Side-chain swaps in a nanobody against a Bet v I family protein

The target is a Bet v I/Major latex protein domain-containing protein from Fagales: MPVFGRLETEVAAKAPAYKFHEVNSKRIHETAKICPKYFQKIDLKEGEWGGEGSVTCWYFVIDGKAVMSREILEKVDNENQSVTYNVIGGVLKETYQSFKFIVQAIPKDEGSLVRWTLIYEKLNVDVPDPNAMLQFGTDVTAEIDAYLTQEELEKKTIA

The starting binder is a nanobody (VHH): QVQLVESGGGMVQPGGSLRLSCAASGFTFSDYWMSWVRRAPGKGPEWVSTISGDGGGAYYADSVKGRFTISRDNAKNTLYLQMNSLKPEDTALYYCARIDFSESQTEASLYWGQGTQVTVSS

A model of the two together, with the target as the first chain:
Amino acid sequence: MPVFGRLETEVAAKAPAYKFHEVNSKRIHETAKICPKYFQKIDLKEGEWGGEGSVTCWYFVIDGKAVMSREILEKVDNENQSVTYNVIGGVLKETYQSFKFIVQAIPKDEGSLVRWTLIYEKLNVDVPDPNAMLQFGTDVTAEIDAYLTQEELEKKTIA
Amino acid sequence: QVQLVESGGGMVQPGGSLRLSCAASGFTFSDYWMSWVRRAPGKGPEWVSTISGDGGGAYYADSVKGRFTISRDNAKNTLYLQMNSLKPEDTALYYCARIDFSESQTEASLYWGQGTQVTVSS
């Protein structure tokens, strides 16, 4: 049974890709406002919001459990609209030796495609693949899309 | 001082319904995610449902999905659990719980109320 694994999914979204990348890079501090269903708060512990090497604590609910994840923003790739988080503490480190999230916003003719990639090493062969975490990413993406779509409508009606 | 006071429990027949309430005081209710947890006789605590601070997100254990609905009224500082299609296995002491997140703990801790008894029997 393999202990190394990779899961990937793509979520179609109505908002343009650059808006998603803004949320995942320079608007991280707004995540609890943008996704109140999933996140109570995000705390900055080291560095600057959106800065490579910054450390954040994320407080959220998954599978009915209220949990914390401590993460380093390992890479911000503005050219490809991609961010990489490396998990360094919290709930995922109880079952995974290593765990990374890569979130990429891909432009489409209409809207965007948001790609989530999970790269992980299980602590042992009995640890299941993190399908719940992948589904969580899908659900969060839909909530961000709804928020960004509403935000864009409000800007047009002001003008 | 923080207080969570559950009510609305009772005895019902299988297939019946109950609505549990939890009155909260001593803290800013809307700042906190809230849960219902139950404890059946001879068993440890079982998570039932969680609701976000603004009420926008609701989560359920598989055993209660489609039958139970969590809600909150932040103006009245009250948490609710609507329980429909009750089964004998739903018999338990039901607790209202406030979720206390901390960076020093992987899982949030719970501040528990006193509980209200739900008994489902024919």

The site spans a target loop at Pro36 to Phe39, strand residues including Gln40, Lys45, Tyr59 to Val61 and Lys65 to Arg70, and helix residues Val91 and Glu94. The binder's CDR1 and CDR2 face the loop, while CDR3 lies along the strands and reaches the helix. Numbering is sequential along each chain rather than by an antibody scheme, and both chains have a Tyr59. All structures and binding outcomes here are computed, not measured.

1. G56S changes a CDR2 glycine that only grazes target Lys37. The mutant is a far better predicted binder than the start and becomes the current lead. Ser56 hydrogen bonds to the Lys37 backbone, so the likely benefit is an extra anchor on the loop for very little added bulk.

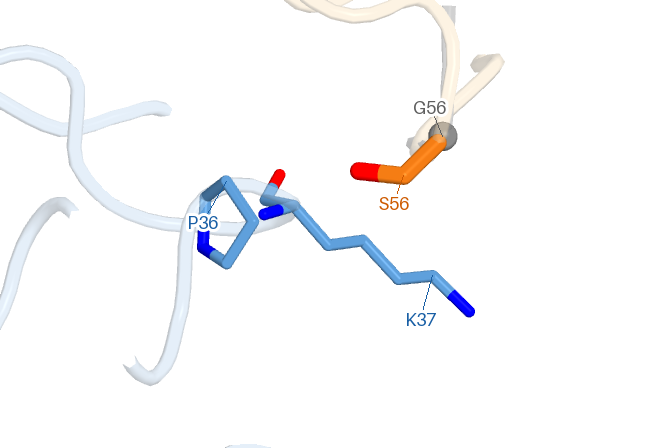
G56S beside target Pro36 and Lys37, with the old residue gray, the new one orange and target residues blue. Here and below, any dashes link polar atoms that lie close in one sampled model; a bond that most other predictions lack is treated as absent in the text.

2. S102D replaces a CDR3 serine in light contact with target Tyr59 and Met68. This is expected to reduce affinity, so the lead stands. Asp102 brushes only Tyr59. Binder Glu107 gains a salt bridge to target Lys65, but binder Phe101 loses its packing against target Phe60, and binder Glu103 its backbone hydrogen bond to target Tyr59. The aspartate may unsettle its neighbors in the loop.

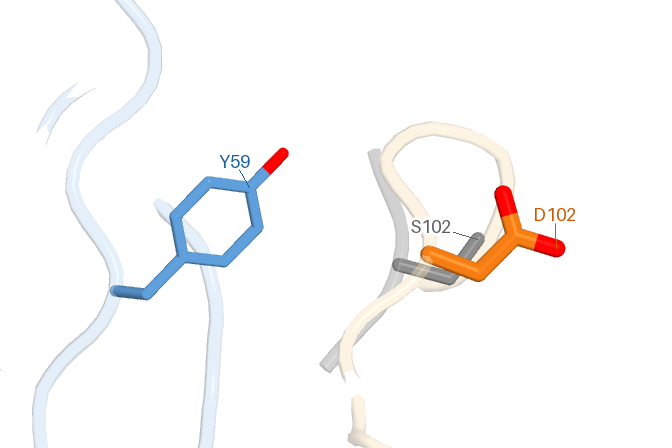
S102D with target Tyr59.

3. E107A trims a CDR3 glutamate that, in the current lead, just skims target Lys65, Ala66 and Val67. The result is a far poorer predicted binder, and Glu107 stays. Ala107 no longer reaches Lys65, the same Phe101 and Glu103 contacts disappear, and binder Ser56 loses its hydrogen bond. A negative charge near Lys65 may matter even without a steady salt bridge.

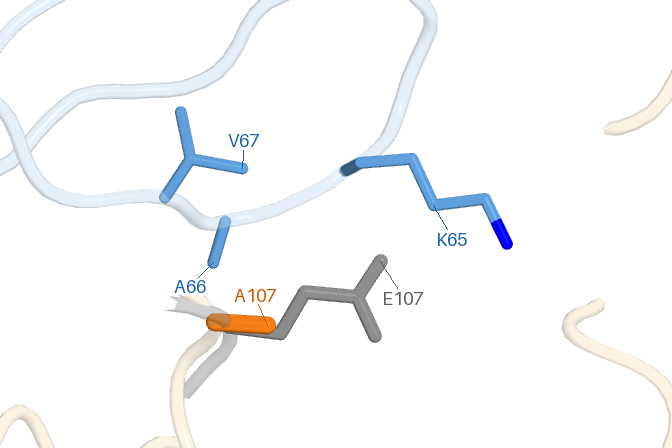
E107A alongside target Lys65, Ala66 and Val67.

4. I99V shortens a CDR3 isoleucine that rests against target Ala66. The swap is expected to enhance affinity and joins G56S in the current lead. Val99 has less contact with Ala66, while the backbone of binder Asp31 gains a hydrogen bond to target Gln40. Perhaps removing one carbon lets the neighboring loops settle more comfortably.

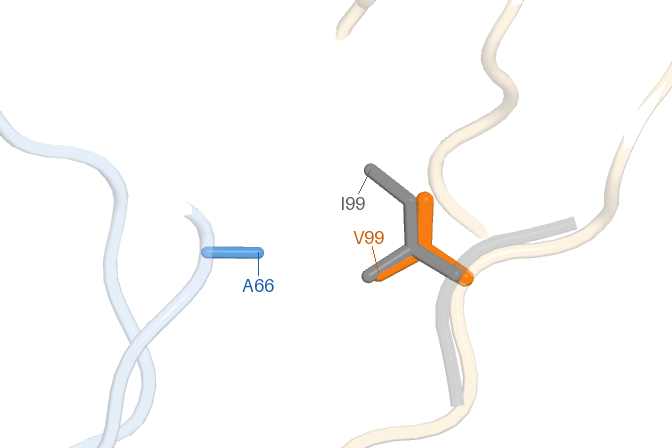
I99V next to target Ala66.

5. D31K reverses the charge of the CDR1 residue whose backbone bonds to target Gln40. It gives a poorer predicted binder and is dropped. Lys31 makes only glancing contact with Gln40, without the hydrogen bond. Since that bond uses the main chain, the lysine probably acts indirectly, by shifting the loop or changing the local charge.

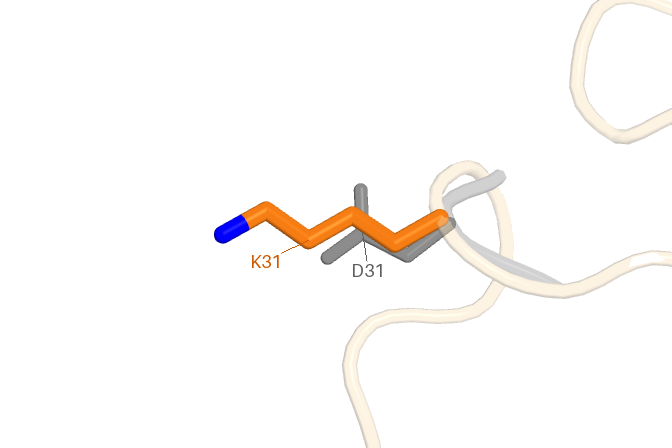
D31K, with no target residue near enough to be drawn.

6. W33R replaces the CDR1 tryptophan nestled against target Lys37, Tyr38, Phe39, Gln40 and Val61. Predicted affinity falls sharply, and the lead is unchanged. The mutant has no reliable bound arrangement from which to read contacts. Plausibly, a flexible positive side chain is a poor substitute for a ring on this partly hydrophobic patch beside a lysine.

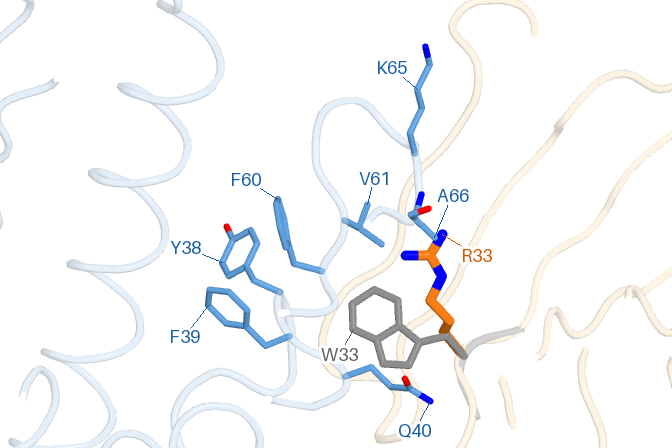
W33R laid onto the earlier design's pose, among target residues including Tyr38, Phe39, Gln40 and Val61.

7. S102W puts tryptophan in place of the CDR3 serine that brushes target Tyr59 and Met68. This is expected to reduce affinity greatly, so serine stays. Trp102 finds no consistent target contact, and binder Asp31 and Glu103 lose their backbone hydrogen bonds. Taken with S102D, this suggests that a small neutral residue here helps CDR3 keep its shape.

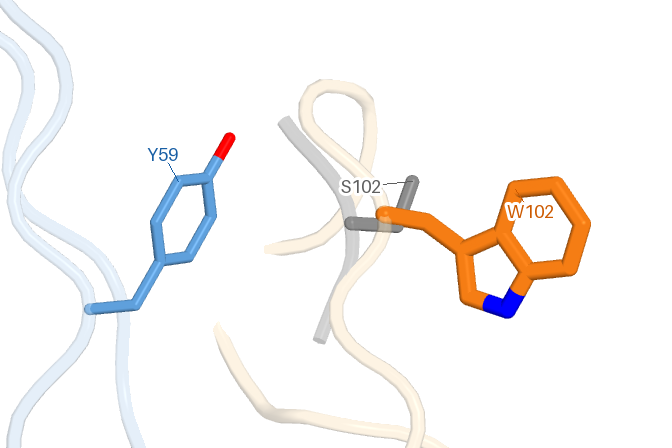
S102W near target Tyr59.

8. E103K reverses a CDR3 glutamate that forms salt bridges with target Lys45 and Arg70 and a backbone hydrogen bond to target Tyr59. The mutant is a much poorer predicted binder and is set aside. Lys103 holds no stable contact, and the bond from binder Asp31 to target Gln40 also goes. The likely cause is that attraction to two positive residues has become repulsion.

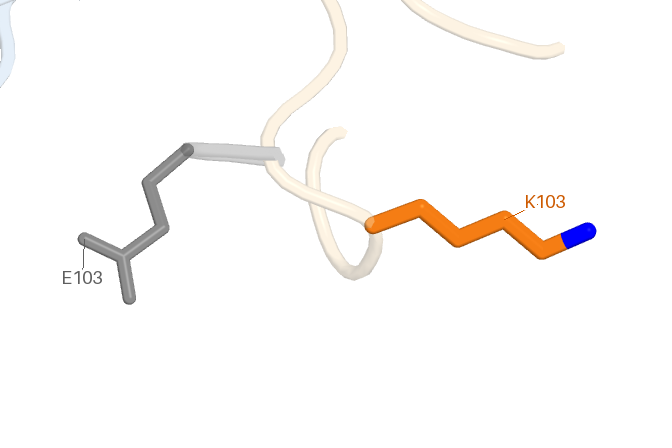
E103K with the old binder laid onto the new pose and no target residue close enough to be drawn.

9. Y32F removes the hydroxyl from a CDR1 tyrosine at the edge of target Gln40. Predicted affinity is about the same, and the lead keeps tyrosine. Phe32 makes the same faint contact, so the hydroxyl seems to contribute little to the interface.

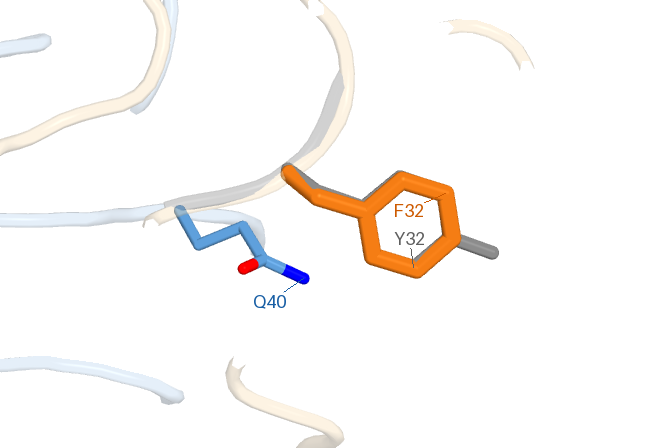
Y32F beside target Gln40.

10. S56W exchanges the CDR2 serine that hydrogen bonds to the backbone of target Lys37. A large drop in affinity is expected, and Ser56 remains. Trp56 only grazes Lys37. Binder Ser52 now packs against that lysine, but binder Tyr59 loses its own bond to the Lys37 backbone, and binder Asp31 its bond to target Gln40. The large ring probably disturbs a fit that depends on closely placed hydroxyls.

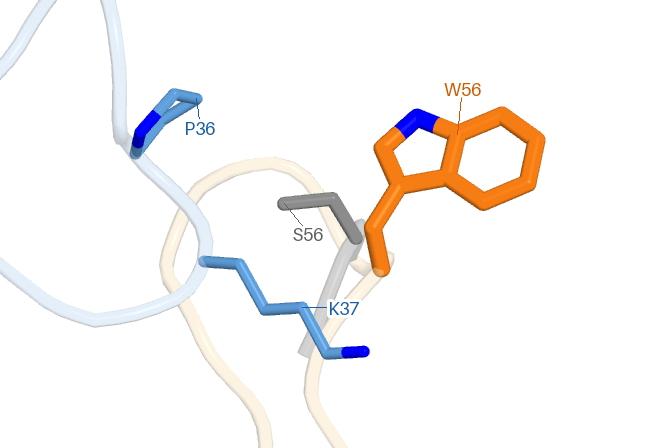
S56W with target Pro36 and Lys37.

11. F101W enlarges the CDR3 ring lying across target Gln40, Tyr59, Ala66 and Val67. Predicted binding is essentially unchanged, so the swap is not carried forward. Trp101 packs against the first three and hydrogen bonds to the Val67 backbone, while binder Asp31 loses its bond to Gln40. There appears to be room for a larger aromatic, with gains and losses roughly cancelling.

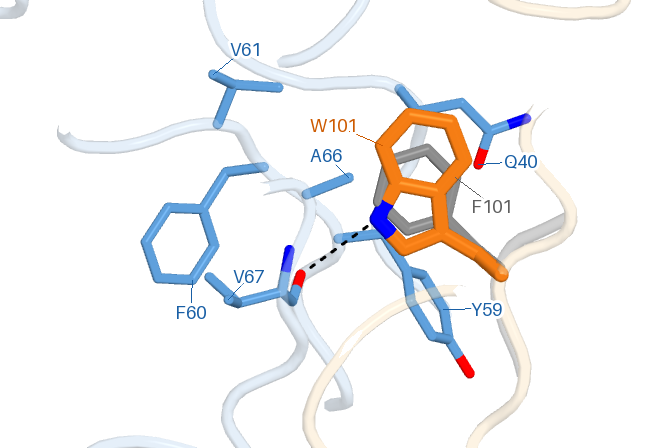
F101W among target Gln40, Tyr59, Phe60, Val61, Ala66 and Val67.

12. S52W alters a CDR2 serine that lightly touches target Pro36 and Lys37. This mutant is a far poorer predicted binder than the current lead and is dropped. No dependable pose emerges for it. One possibility is that the serine occupies a tight space where an indole cannot fit.

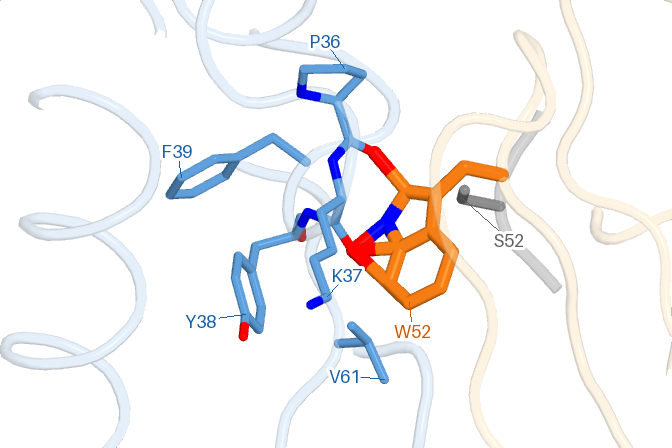
S52W with target Pro36 to Phe39 and Val61.

13. S52L puts leucine at the same position, where serine sits close to target Pro36 and Lys37. It too is expected to reduce affinity greatly, leaving Ser52 in place. The bound arrangement is again uncertain. Both larger hydrophobic residues fare badly, which suggests a need for small size, a hydroxyl, or both.

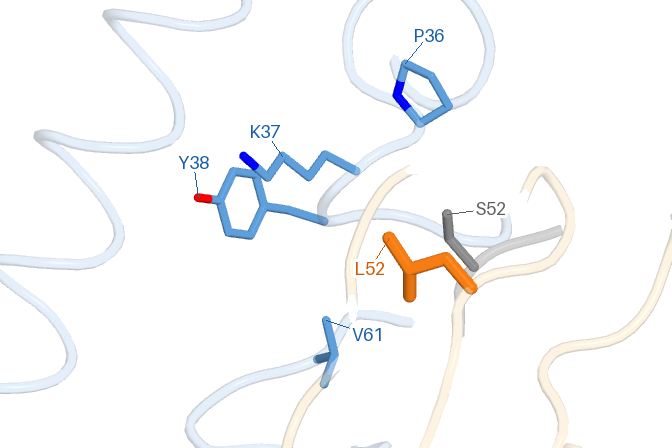
S52L with target Pro36, Lys37, Tyr38 and Val61.

14. Y59W replaces the binder's CDR2 tyrosine, which hydrogen bonds to the backbone of target Lys37 and leans on target Val61. Expected affinity stays about level, and the lead retains tyrosine. Trp59 gives up the bond but packs against target Lys37, Tyr38, Val61 and Gly64, and binder Ser56 adds packing against Lys37. Broader contact seems to compensate for the lost polar one.

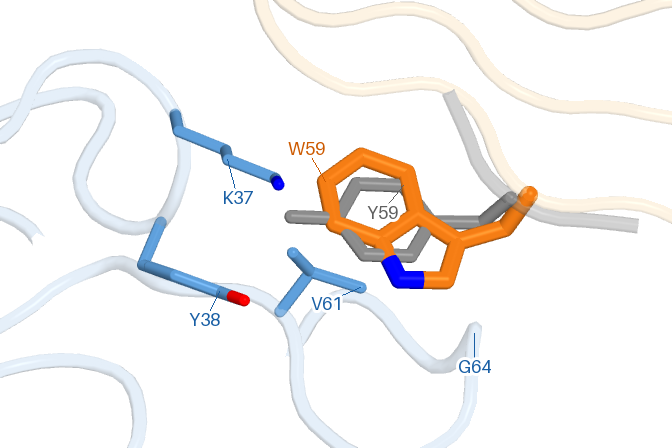
Binder Y59W beside target Lys37, Tyr38, Val61 and Gly64.

15. G57I adds a side chain to a CDR2 glycine in marginal contact with target Lys37. Predicted binding is much poorer, so glycine stays. The mutant cannot be placed on the target with confidence, and contacts offer no explanation. A branched residue might crowd the loop or disfavor a backbone conformation that glycine allows.

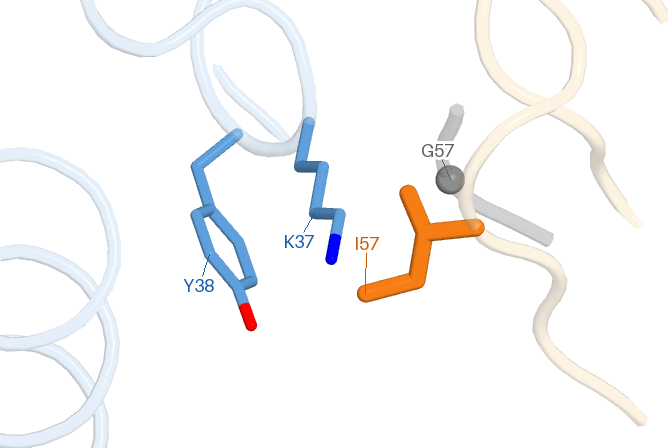
G57I near target Lys37 and Tyr38.

16. W33F puts a smaller ring where the CDR1 tryptophan meets target Lys37, Tyr38, Phe39, Gln40 and Val61. The swap is expected to enhance affinity greatly and enters the current lead with G56S+I99V. Phe33 keeps all that packing except Lys37, and its backbone hydrogen bonds to Gln40, while binder Asp31 loses its bond there. Binder Ser52 now packs against Lys37. The smaller ring probably lets CDR1 and CDR2 seat more snugly while still covering the patch.

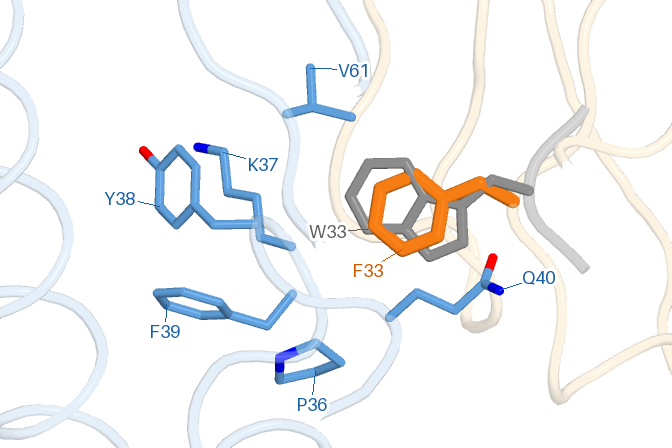
W33F with target Pro36 to Gln40 and Val61.

17. F101Y adds a hydroxyl to the CDR3 ring, which in this lead contacts target Gln40, Tyr59, Phe60, Ala66 and Val67. The mutant is a comparable predicted binder, and Phe101 is retained. Tyr101 keeps those contacts and hydrogen bonds to the Phe60 backbone, but binder Thr106 loses its hydrogen bond to target Glu94. As with F101W, one bond seems to be traded for another.

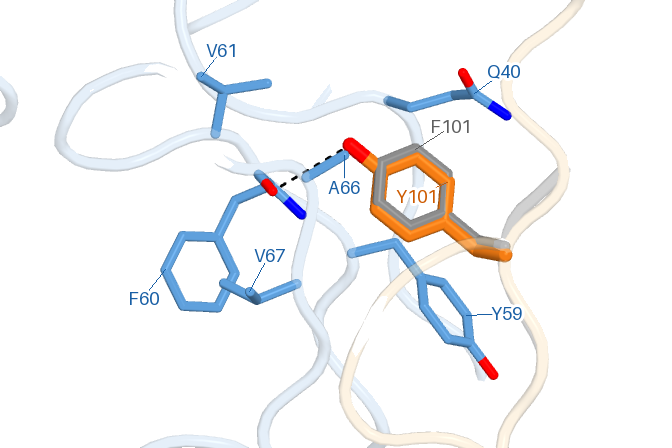
F101Y among target Gln40, Tyr59, Phe60, Val61, Ala66 and Val67.

18. F33L substitutes leucine for the CDR1 phenylalanine that packs against target Tyr38, Phe39, Gln40 and Val61. Predicted affinity drops steeply, and the lead keeps Phe33. Leu33 preserves the backbone bond to Gln40 and packing against Gln40 and Val61, but loses Tyr38 and Phe39. Binder Asp31 and Ser56 each gain a contact, while binder Phe101 and Glu103 lose packing against target Phe60 and Lys45, respectively. Hydrophobicity alone seems insufficient here, probably because a flat ring is needed to reach the target's two aromatic residues.

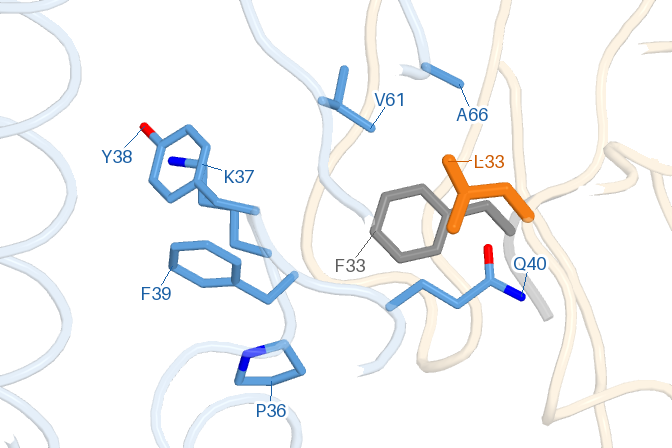
F33L with target Pro36 to Gln40, Val61 and Ala66.

The best design overall is W33F+G56S+I99V, a far better predicted binder than the start, with a confidently modelled interface: QVQLVESGGGMVQPGGSLRLSCAASGFTFSDYFMSWVRRAPGKGPEWVSTISGDGSGAYYADSVKGRFTISRDNAKNTLYLQMNSLKPEDTALYYCARVDFSESQTEASLYWGQGTQVTVSS

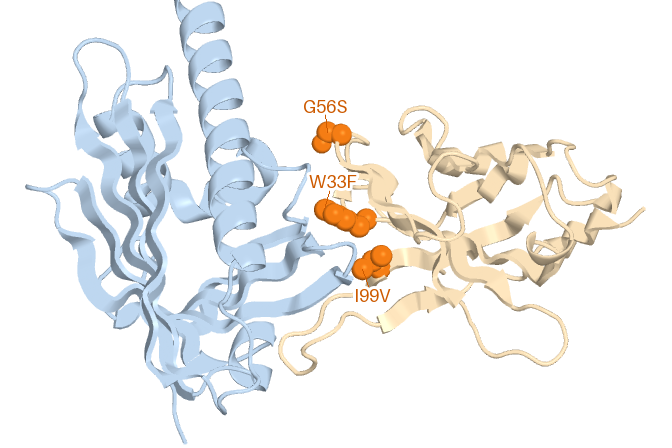
The whole final complex, with the target pale blue, the binder pale orange and side chains that differ from the start as orange spheres.

Around the target's Pro36 to Gln40 stretch, the predictions favor a compact aromatic supported by small residues. At binder position 33, phenylalanine is well ahead of tryptophan and leucine, and arginine fares badly. In CDR2 they favor Ser52, Ser56 and Gly57, with Ser56 and binder Tyr59 both bonding to the backbone of target Lys37. Tryptophan serves about equally well at 59.

Along the strands, they favor an aromatic at binder 101, where all three tested are similar, and glutamate at 103 facing target Lys45 and Arg70. Valine is preferred to isoleucine at 99, and Ser102 and Glu107 are worth keeping. Binder Thr106 and Ala108 make backbone hydrogen bonds with target Met68 and Ala66, though no swap tests either position.

The predictions argue against bulk at binder 52, 56, 57 and 102, aspartate at 102, alanine at 107, and positive charge at 31, 33 or 103. Several of these positions have very little target contact in the models, so a lightly touching residue should not be assumed to have room to grow or to be free to change.